Fitting an antibody to a UPF0251 protein

A lone tryptophan sat on a strand beside a stretch of loops and helices rich in leucines and charged side chains. This was the site on our target, the UPF0251 protein FF125_09160 from Bacteroidota, and the binder was an antibody Fv. Every structure here was modelled, and every verdict on binding was a prediction from those models, not a measurement.

The target sequence: MARPEKNRKILQPPIMKGFKPYGIPRCKLKTVQLTLEEYESIRLVNYKMLQQKEAAVLMEISRPTLTRIYNKALKTITKAFVEGKAIEIEGGNYELDKEWYRCKNCNNLVEGEKDKVMCTSKDKFCSREHKI

The starting antibody: VH: QVQLTESGPGLVAPSQSLSITCTVSGFSNAKQEPHWVRQPPGKGLEWLVVIELFVEEEYNSALKSRLSISKDNSKSQVFLKMNSLQTDDTAMYYCAREAKLMYWGQGTTLTVSS VL: DIELTQSPATLSVTPGDSVSLSCRASQSVGYDLHWYQQKSHESPRLLIKYVKFKESGIPSRFSGSGSGTDFTLSINSVETEDFGMYFCQQEGVRGDTFGGGTKLEIK

Predicted structure:
């Protein structure tokens, strides 16, 4: 009998749903899946340059669990990069504390329904048309 | 040990340009994101600019038209230039690397006065 | 552009007191907020990154909390070496912002 997986806290969702390699015909394009918690582990450790133990604290998981997620994320990204595969960022065992939106005009992330973020592409506040 | 040392002209007349240099020792200039921050006498910190890896530089929006930043990795140096100096540009100018982490220089004072 | 408002502007205390310093952002910054200490005639020193992770060598009496728009730096049992300026800083994709600072001074 499988044990329930613990949900991993995601502090900030990705601004896009994935990546496609340039120069590969669509009919030959294969895809790898990167889960939301795998994406978050890379964002915290490599982009924010946190130690794995610090990232684990923010994601509300153990450091060994973070290490397994992180190593799998690296392997998945590397496979896509080397083999010319698309990355789809979807799924996983995660939770978001807040509602998130993506501005259609500048791709800024907007946290919650009442946050007012000035759009970098328009002279107005960011759109909330794309709920994440 | 990482060390950052600023050098600049000290005293400059209004309307002239500032050029200050941050010299880095300890490790690679090419792998770091240098920042410049200033502090007017008795006042708080004002972030000016960063050279980011892999993307364009980001500037303080209020000062963008007067600022430029560049680096020379072979000399381990980062340069800040500011045009059209005024007396309210008088401040301590710091270079910092990974400012949210730990490395700051000792600062260099700029006085803009007739 | 994100504004950070620190309060109080000045906080006068006796060594041994416990204090809380406030930083509020004009819009959500998530956890991308850092705290710096600046003593008289010194460069700023990073105390806490990402709200709550103390840098190496920072005493246990320092702690940070908050998220989104409201953040707090706490100092339990202030020591004489803690007097000086404290700044919050937000980390943004389009650049950084510092708060105006809180001066911690001896009563």
């Amino acid at each position: 009998m499988a044990r329930p997986e613990k949900n991993r806290k995601i502090l900030q969702p990705p601004i896009m749903k994935g990546f496609k390699p340039y120069g590969i015909p669509r009919c030959k394009l294969k895809t790898v899946q990167l889960t939301l918690e795998e994406y978050e582990s890379i964002r915290l450790v490599n982009y924010k340059m946190l130690q794995q133990k610090e990232a684990a604290v923010l994601m509300e998981i153990s450091r060994p669990t973070l290490t397994r997620i992180y190593n799998k994320a690296l392997k998945t990204i590397t496979k896509a990069f080397v083999e010319g595969k698309a990355i789809e960022i979807e799924g996983g065992n995660y939770e978001l504390d807040k509602e998130w939106y993506r501005c259609k005009n500048c791709n800024n992330l907007v946290e919650g329904e009442k946050d007012k973020v000035m759009c970098t592409s328009k002279d107005k506040f960011c759109s909330r048309e794309h709920k994440i | 040990q990482v060390q950052l040392t600023e050098s600049g002209p000290g005293l400059v007349a209004p309307s002239q340009s500032l050029s200050i240099t941050c010299t880095v020792s300890g490790f690679s200039n090419a792998k770091q994101e240098p920042h410049w921050v200033r502090q007017p006498p008795g006042k708080g910190l004002e972030w000016l600019v960063v050279i980011e890896l892999f993307v364009e530089e980001e500037y303080n929006s209020a000062l963008k038209s007067r600022l430029s930043i560049s680096k020379d990795n072979s000399k381990s140096q980062v340069f800040l230039k500011m045009n059209s100096l005024q007396t309210d540009d008088t401040a301590m100018y710091y270079c910092a690397r990974e400012a949210k982490l730990m490395y700051w220089g000792q600062g260099t004072t700029l006085t803009v006065s007739s | 552009d994100i504004e950070l408002t620190q309060s109080p502007a000045t906080l006068s205390v006796t060594p041994g007191d416990s204090v809380s310093l406030s930083c509020r952002a004009s819009q959500s910054v998530g956890y991308d907020l850092h705290w710096y200490q600046q003593k008289s005639h010194e460069s700023p020193r990073l105390l806490i990154k990402y709200v709550k992770f103390k840098e190496s060598g920072i005493p246990s009496r320092f702690s940070g909390s908050g998220s989104g728009t409201d953040f707090t730096l706490s100092i339990n049992s202030v020591e004489t070496e803690d007097f000086g300026m404290y700044f919050c800083q937000q980390e943004g994709v389009r650049g950084d912002t510092f708060g105006g600072g809180t001066k911690l001074e001896i009563k």

H: and L: mark the antibody's heavy and light chains, each numbered sequentially, and residues without a prefix belong to the target. Each round was built on the baseline, the best design up to then. At the outset, the antibody had no reliable pose on the target.

Round one put L:Y50R into CDR-L2, and predicted affinity decreased relative to the start. Neither tyrosine nor arginine gave a trustworthy pose, so contacts could not explain the drop.

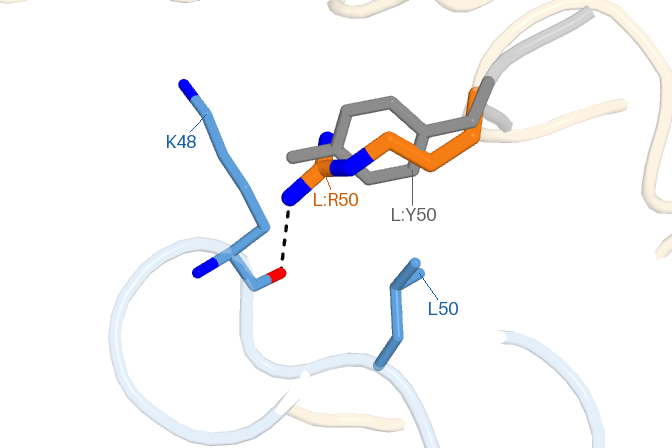
L:Y50R near K48 and L50, with the old side chain gray, the new one orange and target residues blue. Dashes in these pictures mark polar contacts in a single prediction; the text follows the consensus of the predictions, so the two can differ.

With H:A99R in CDR-H3, in round two, the interface was predicted to bind better. A credible pose emerged, with the arginine just grazing Y47 on a target helix. Its longer reach may have helped, though so light a touch hardly explained the gain. This became the baseline.

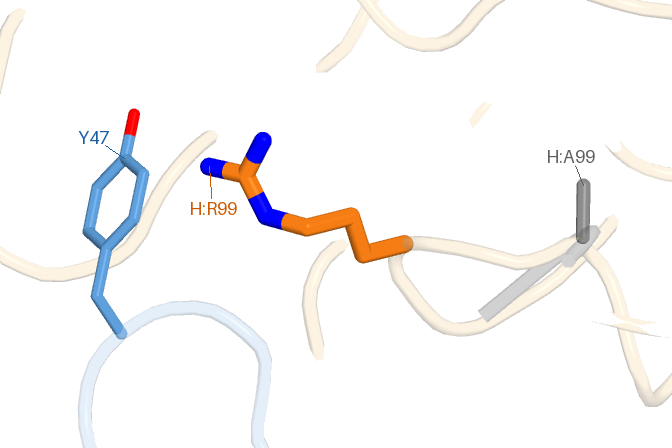
H:A99R beside Y47, with the old binder laid onto the new pose.

Round three brought L:S28L in CDR-L1, and computed affinity worsened. The serine had packed against E111 and hydrogen-bonded to it, with a backbone hydrogen bond to D115 as well. Leucine gave these up to lean on W100, the tryptophan. Greasy contact alone apparently did not repay the lost polar bonds.

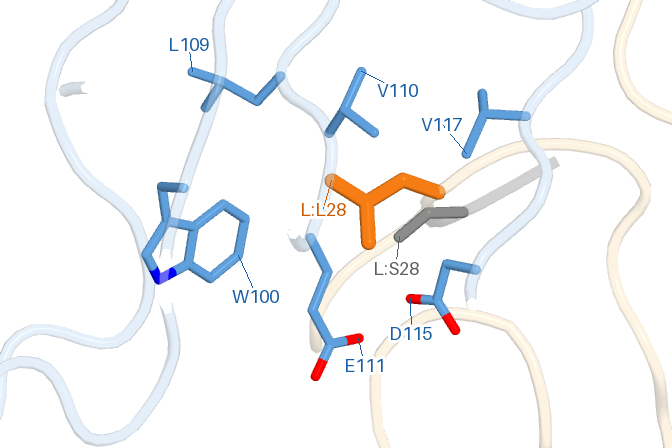
L:S28L near W100, E111 and D115, with the old binder laid onto the new pose.

Carrying L:Y31A, also in CDR-L1, the round four binder was predicted to bind worse than the baseline. The tyrosine had rested against L11 in a target loop, and with only a methyl group in its place, the model found no dependable pose.

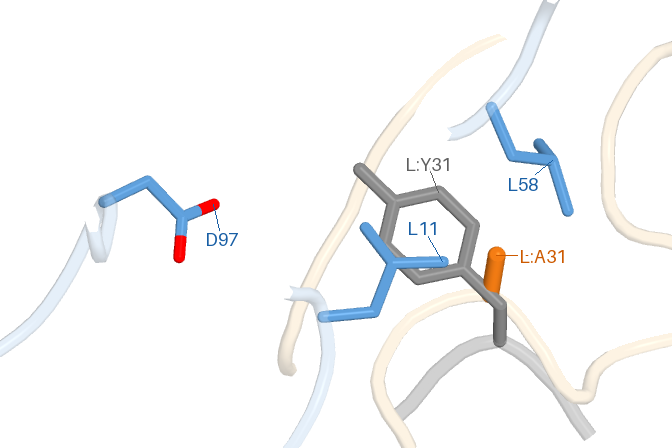
L:Y31A near L11, L58 and D97.

In round five, the L:Y31S swap severely compromised predicted affinity. Again the packing on L11 went, along with any reliable pose. A small side chain with a hydroxyl was no substitute, which suggested that the ring mattered.

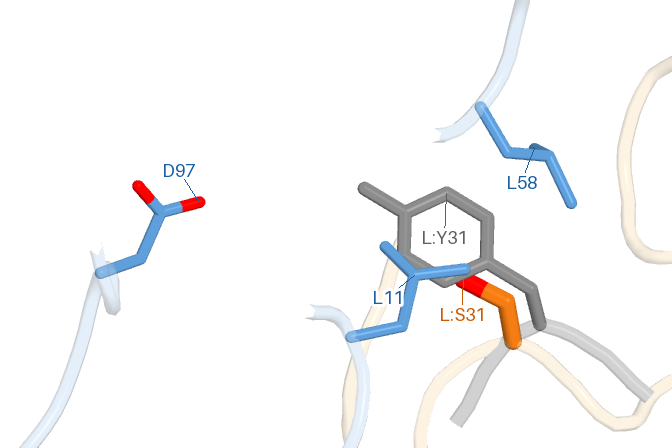
L:Y31S near L11, L58 and D97.

Round six tried the neighbouring L:D32T, and modelled affinity roughly matched the baseline. The aspartate's salt bridge to K48 gave way to threonine packing on L11, and the pose shifted. L:S28 left E111 and D115 for a backbone hydrogen bond to K98, while L:Y31 gained hydrogen bonds to E40 and R43. The new contacts seemed to offset the losses, and the baseline stayed as it was.

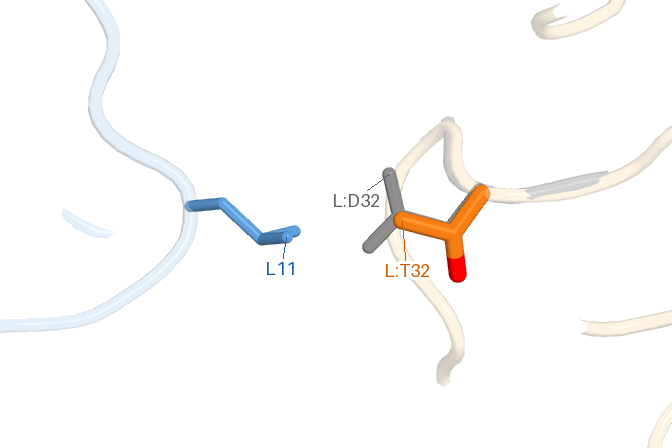
L:D32T beside L11, with the old binder laid onto the new pose.

For H:F54D in CDR-H2, round seven, the prediction was better binding. Neither residue touched the target consistently, so the contacts offered no reason. The swap joined H:A99R in the baseline.

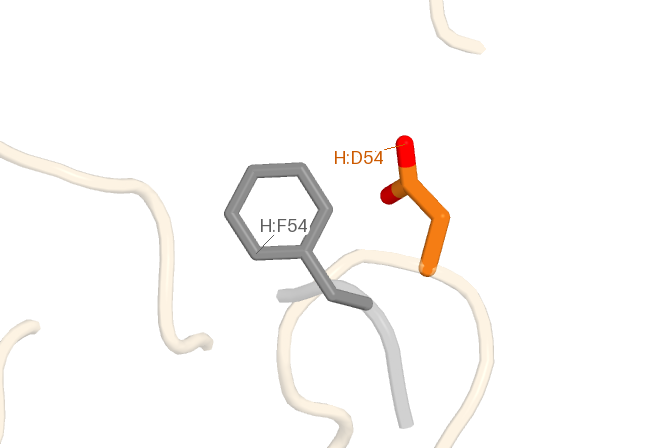
H:F54D, with the old binder laid onto the new pose and no target residue close enough to draw.

Round eight paired H:R99Y + L:F53E, and expected affinity worsened sharply. In the baseline, the arginine packed on Y47 and hydrogen-bonded to its backbone, while the CDR-L2 phenylalanine lay against E54, V57 and L58. The variant had no convincing pose. An acid would plausibly sit badly beside E54 and two hydrophobic side chains, but either swap could have done the damage.

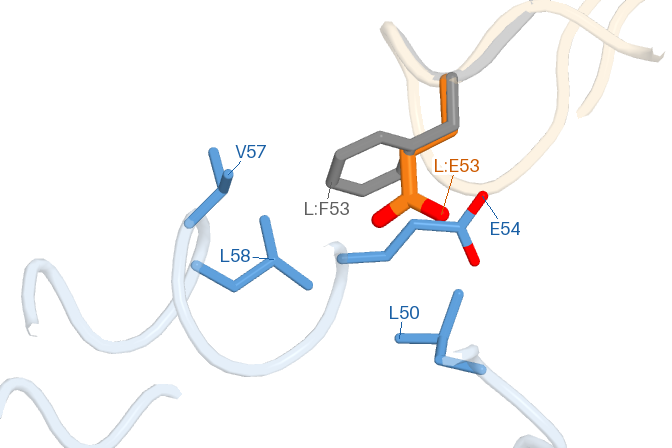
L:F53E near L50, E54, V57 and L58, with the variant laid onto the earlier pose.

Carrying L:F53Y + L:E91A, the round nine binder was predicted to bind far worse. It too lacked a reliable pose. One swap added a hydroxyl to the ring facing V57 and L58, and the other removed a CDR-L3 salt bridge to K48. Their effects could not be separated.

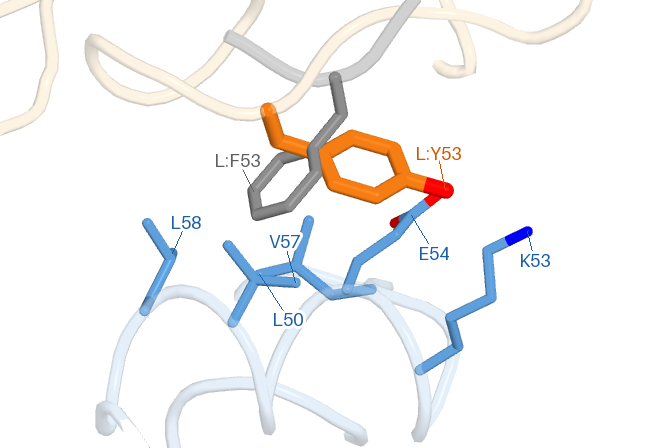
L:F53Y near L50, E54, V57 and L58.

The L:S28I swap of round ten compromised predicted affinity. Isoleucine still packed on E111, but the hydrogen bonds to E111 and D115 were gone. As with leucine, a hydrocarbon side chain looked a poor partner for this acidic spot.

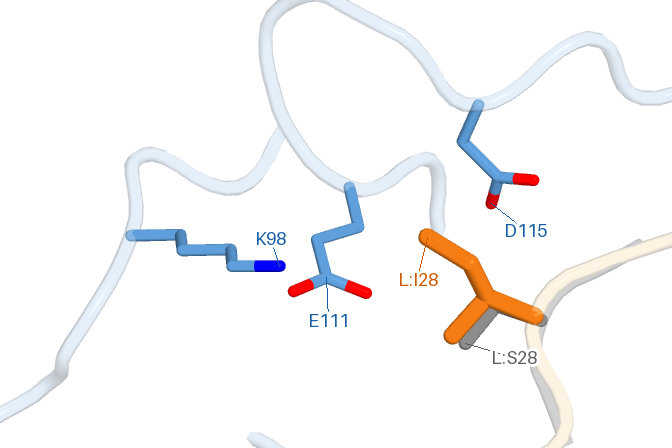
L:S28I near K98, E111 and D115.

Round eleven combined L:F53L + L:E91T, and computed affinity decreased. Leucine kept the phenylalanine's contacts and added L50, while threonine lost the salt bridge to K48 and found no lasting partner. Elsewhere, L:Y31 gained a hydrogen bond to D97, and L:K52 packed on L58 but came close to the like-charged K9. H:R99 let go of Y47, and L:Y50 lost a hydrogen bond to the K48 backbone. The missing salt bridge was a reasonable suspect, though it was never tested alone.

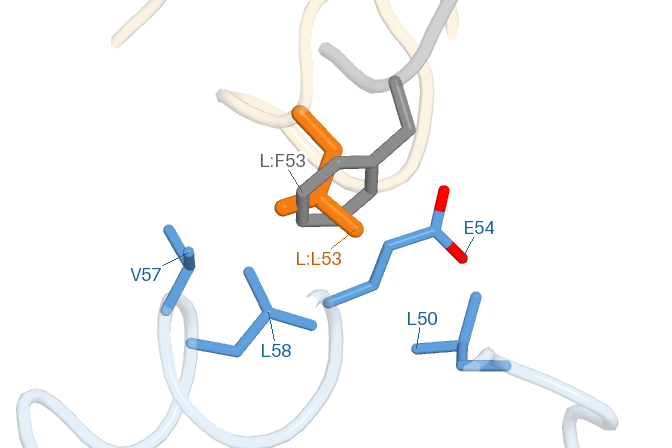
L:F53L among L50, E54, V57 and L58.

With L:G30Y + L:F53L, in round twelve, the interface was predicted to bind better. The CDR-L1 glycine had only brushed E111, whereas tyrosine packed against Q12 and W100. Leucine again covered L50, E54, V57 and L58. The changes around L:Y31, L:K52 and L:Y50 recurred, but this time L:E91 and the Y47 contact were kept. The added aromatic surface plausibly helped, although neither swap could claim the credit alone. Both entered the baseline.

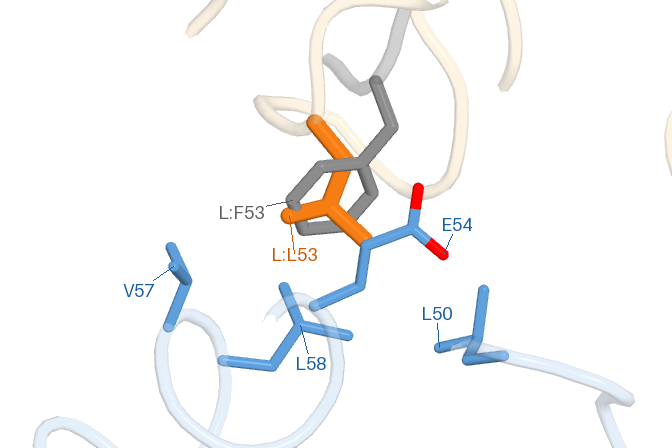
L:F53L against L50, E54, V57 and L58.

Round thirteen introduced L:S28Q, and modelled affinity improved. Serine had packed on E111 and hydrogen-bonded to it. Glutamine kept a hydrogen bond there and also packed on W100. It seemed to offer both the reach of leucine and the polar group that leucine and isoleucine lacked, and it was carried forward.

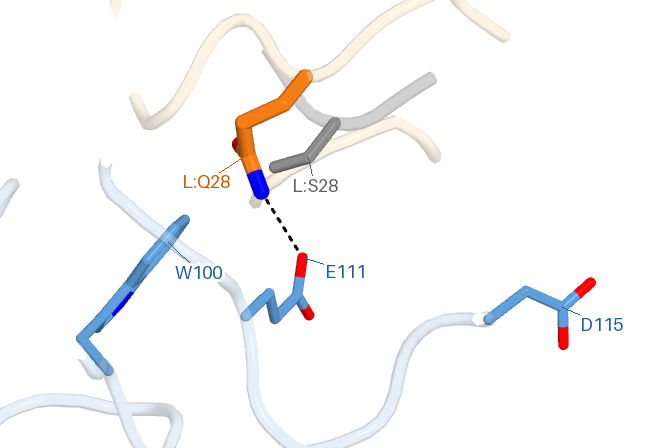
L:S28Q near W100, E111 and D115.

Carrying L:D32Q, the round fourteen binder was predicted to bind far worse. The salt bridge to K48 was reduced to glancing contacts with Q12 and K48, and L:Q28 came off W100. Threonine had removed the same charge in an earlier baseline at no clear cost, but it had come with a shifted pose and new bonds. Glutamine apparently found no such compensation.

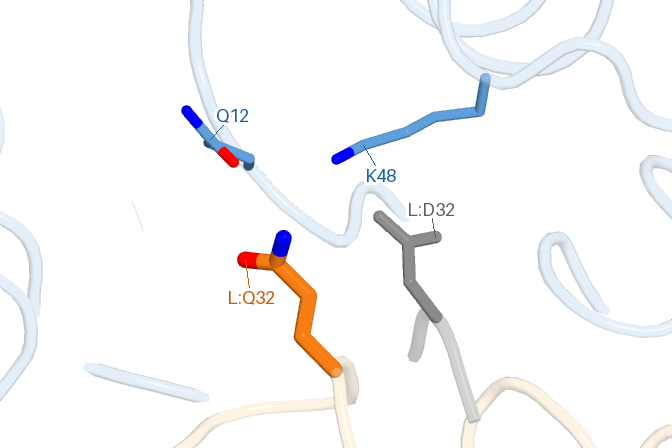
L:D32Q near Q12 and K48.

In round fifteen, H:E33N + L:Y31G severely compromised predicted affinity. In CDR-H1, the glutamate had made no regular contact, and asparagine merely skimmed M49. The tyrosine had packed on K9, L11 and D97 and hydrogen-bonded to K9 and D97, and glycine kept none of this. Given the alanine and serine results, losing the ring was the likelier cause, though the pairing left that unproven.

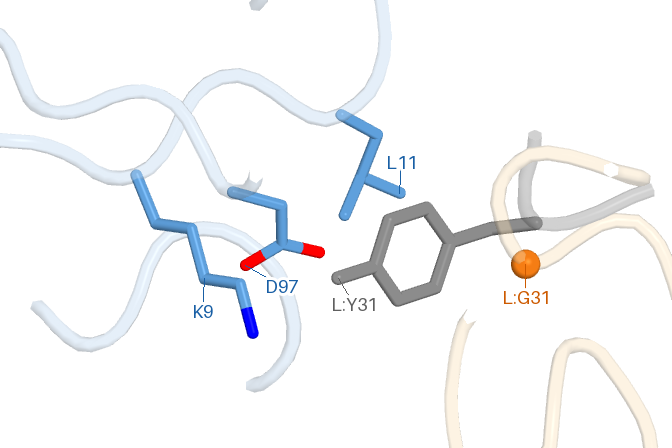
L:Y31G near K9, L11 and D97.

The best design was therefore the one from round thirteen, carrying H:A99R + H:F54D + L:S28Q + L:G30Y + L:F53L. It had a well-defined modelled interface and was predicted to bind far better than the start.

Its sequence: VH: QVQLTESGPGLVAPSQSLSITCTVSGFSNAKQEPHWVRQPPGKGLEWLVVIELDVEEEYNSALKSRLSISKDNSKSQVFLKMNSLQTDDTAMYYCARERKLMYWGQGTTLTVSS VL: DIELTQSPATLSVTPGDSVSLSCRASQQVYYDLHWYQQKSHESPRLLIKYVKLKESGIPSRFSGSGSGTDFTLSINSVETEDFGMYFCQQEGVRGDTFGGGTKLEIK

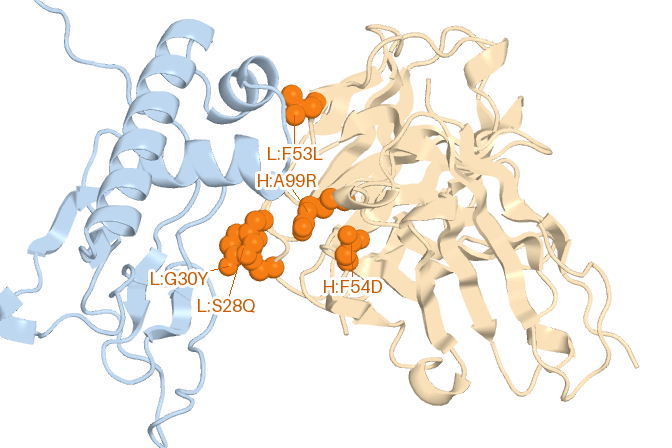
The whole final complex, target pale blue and binder pale orange, with side chains that differ from the start as orange spheres.

So what did this target want? The predictions favored an interface carried mostly by the light chain. In CDR-L1, that meant glutamine at L:28 to span W100 and E111, tyrosine at L:30 against Q12, P13 and W100, and tyrosine at L:31 against K9, L11 and D97. The acids L:D32 and L:E91 both paired with K48. Around CDR-L2, hydrophobic L:L53 covered L50, V57 and L58, L:Y50 packed on K48 and L50, and L:K49 and L:K52 formed salt bridges with E54 and E60. The heavy chain added H:R99 on Y47 and hydrogen bonds from H:K100 to the backbone of K48 and M49, while aspartate at H:54 was favored without an evident reason.

The predictions argued against shrinking L:Y31, placing leucine or isoleucine at L:28, and removing an acid from K48 with nothing to compensate. Arginine at L:50 and more polar residues at L:53 also fared poorly, though the former was tried only without a reliable pose and the latter only alongside other swaps.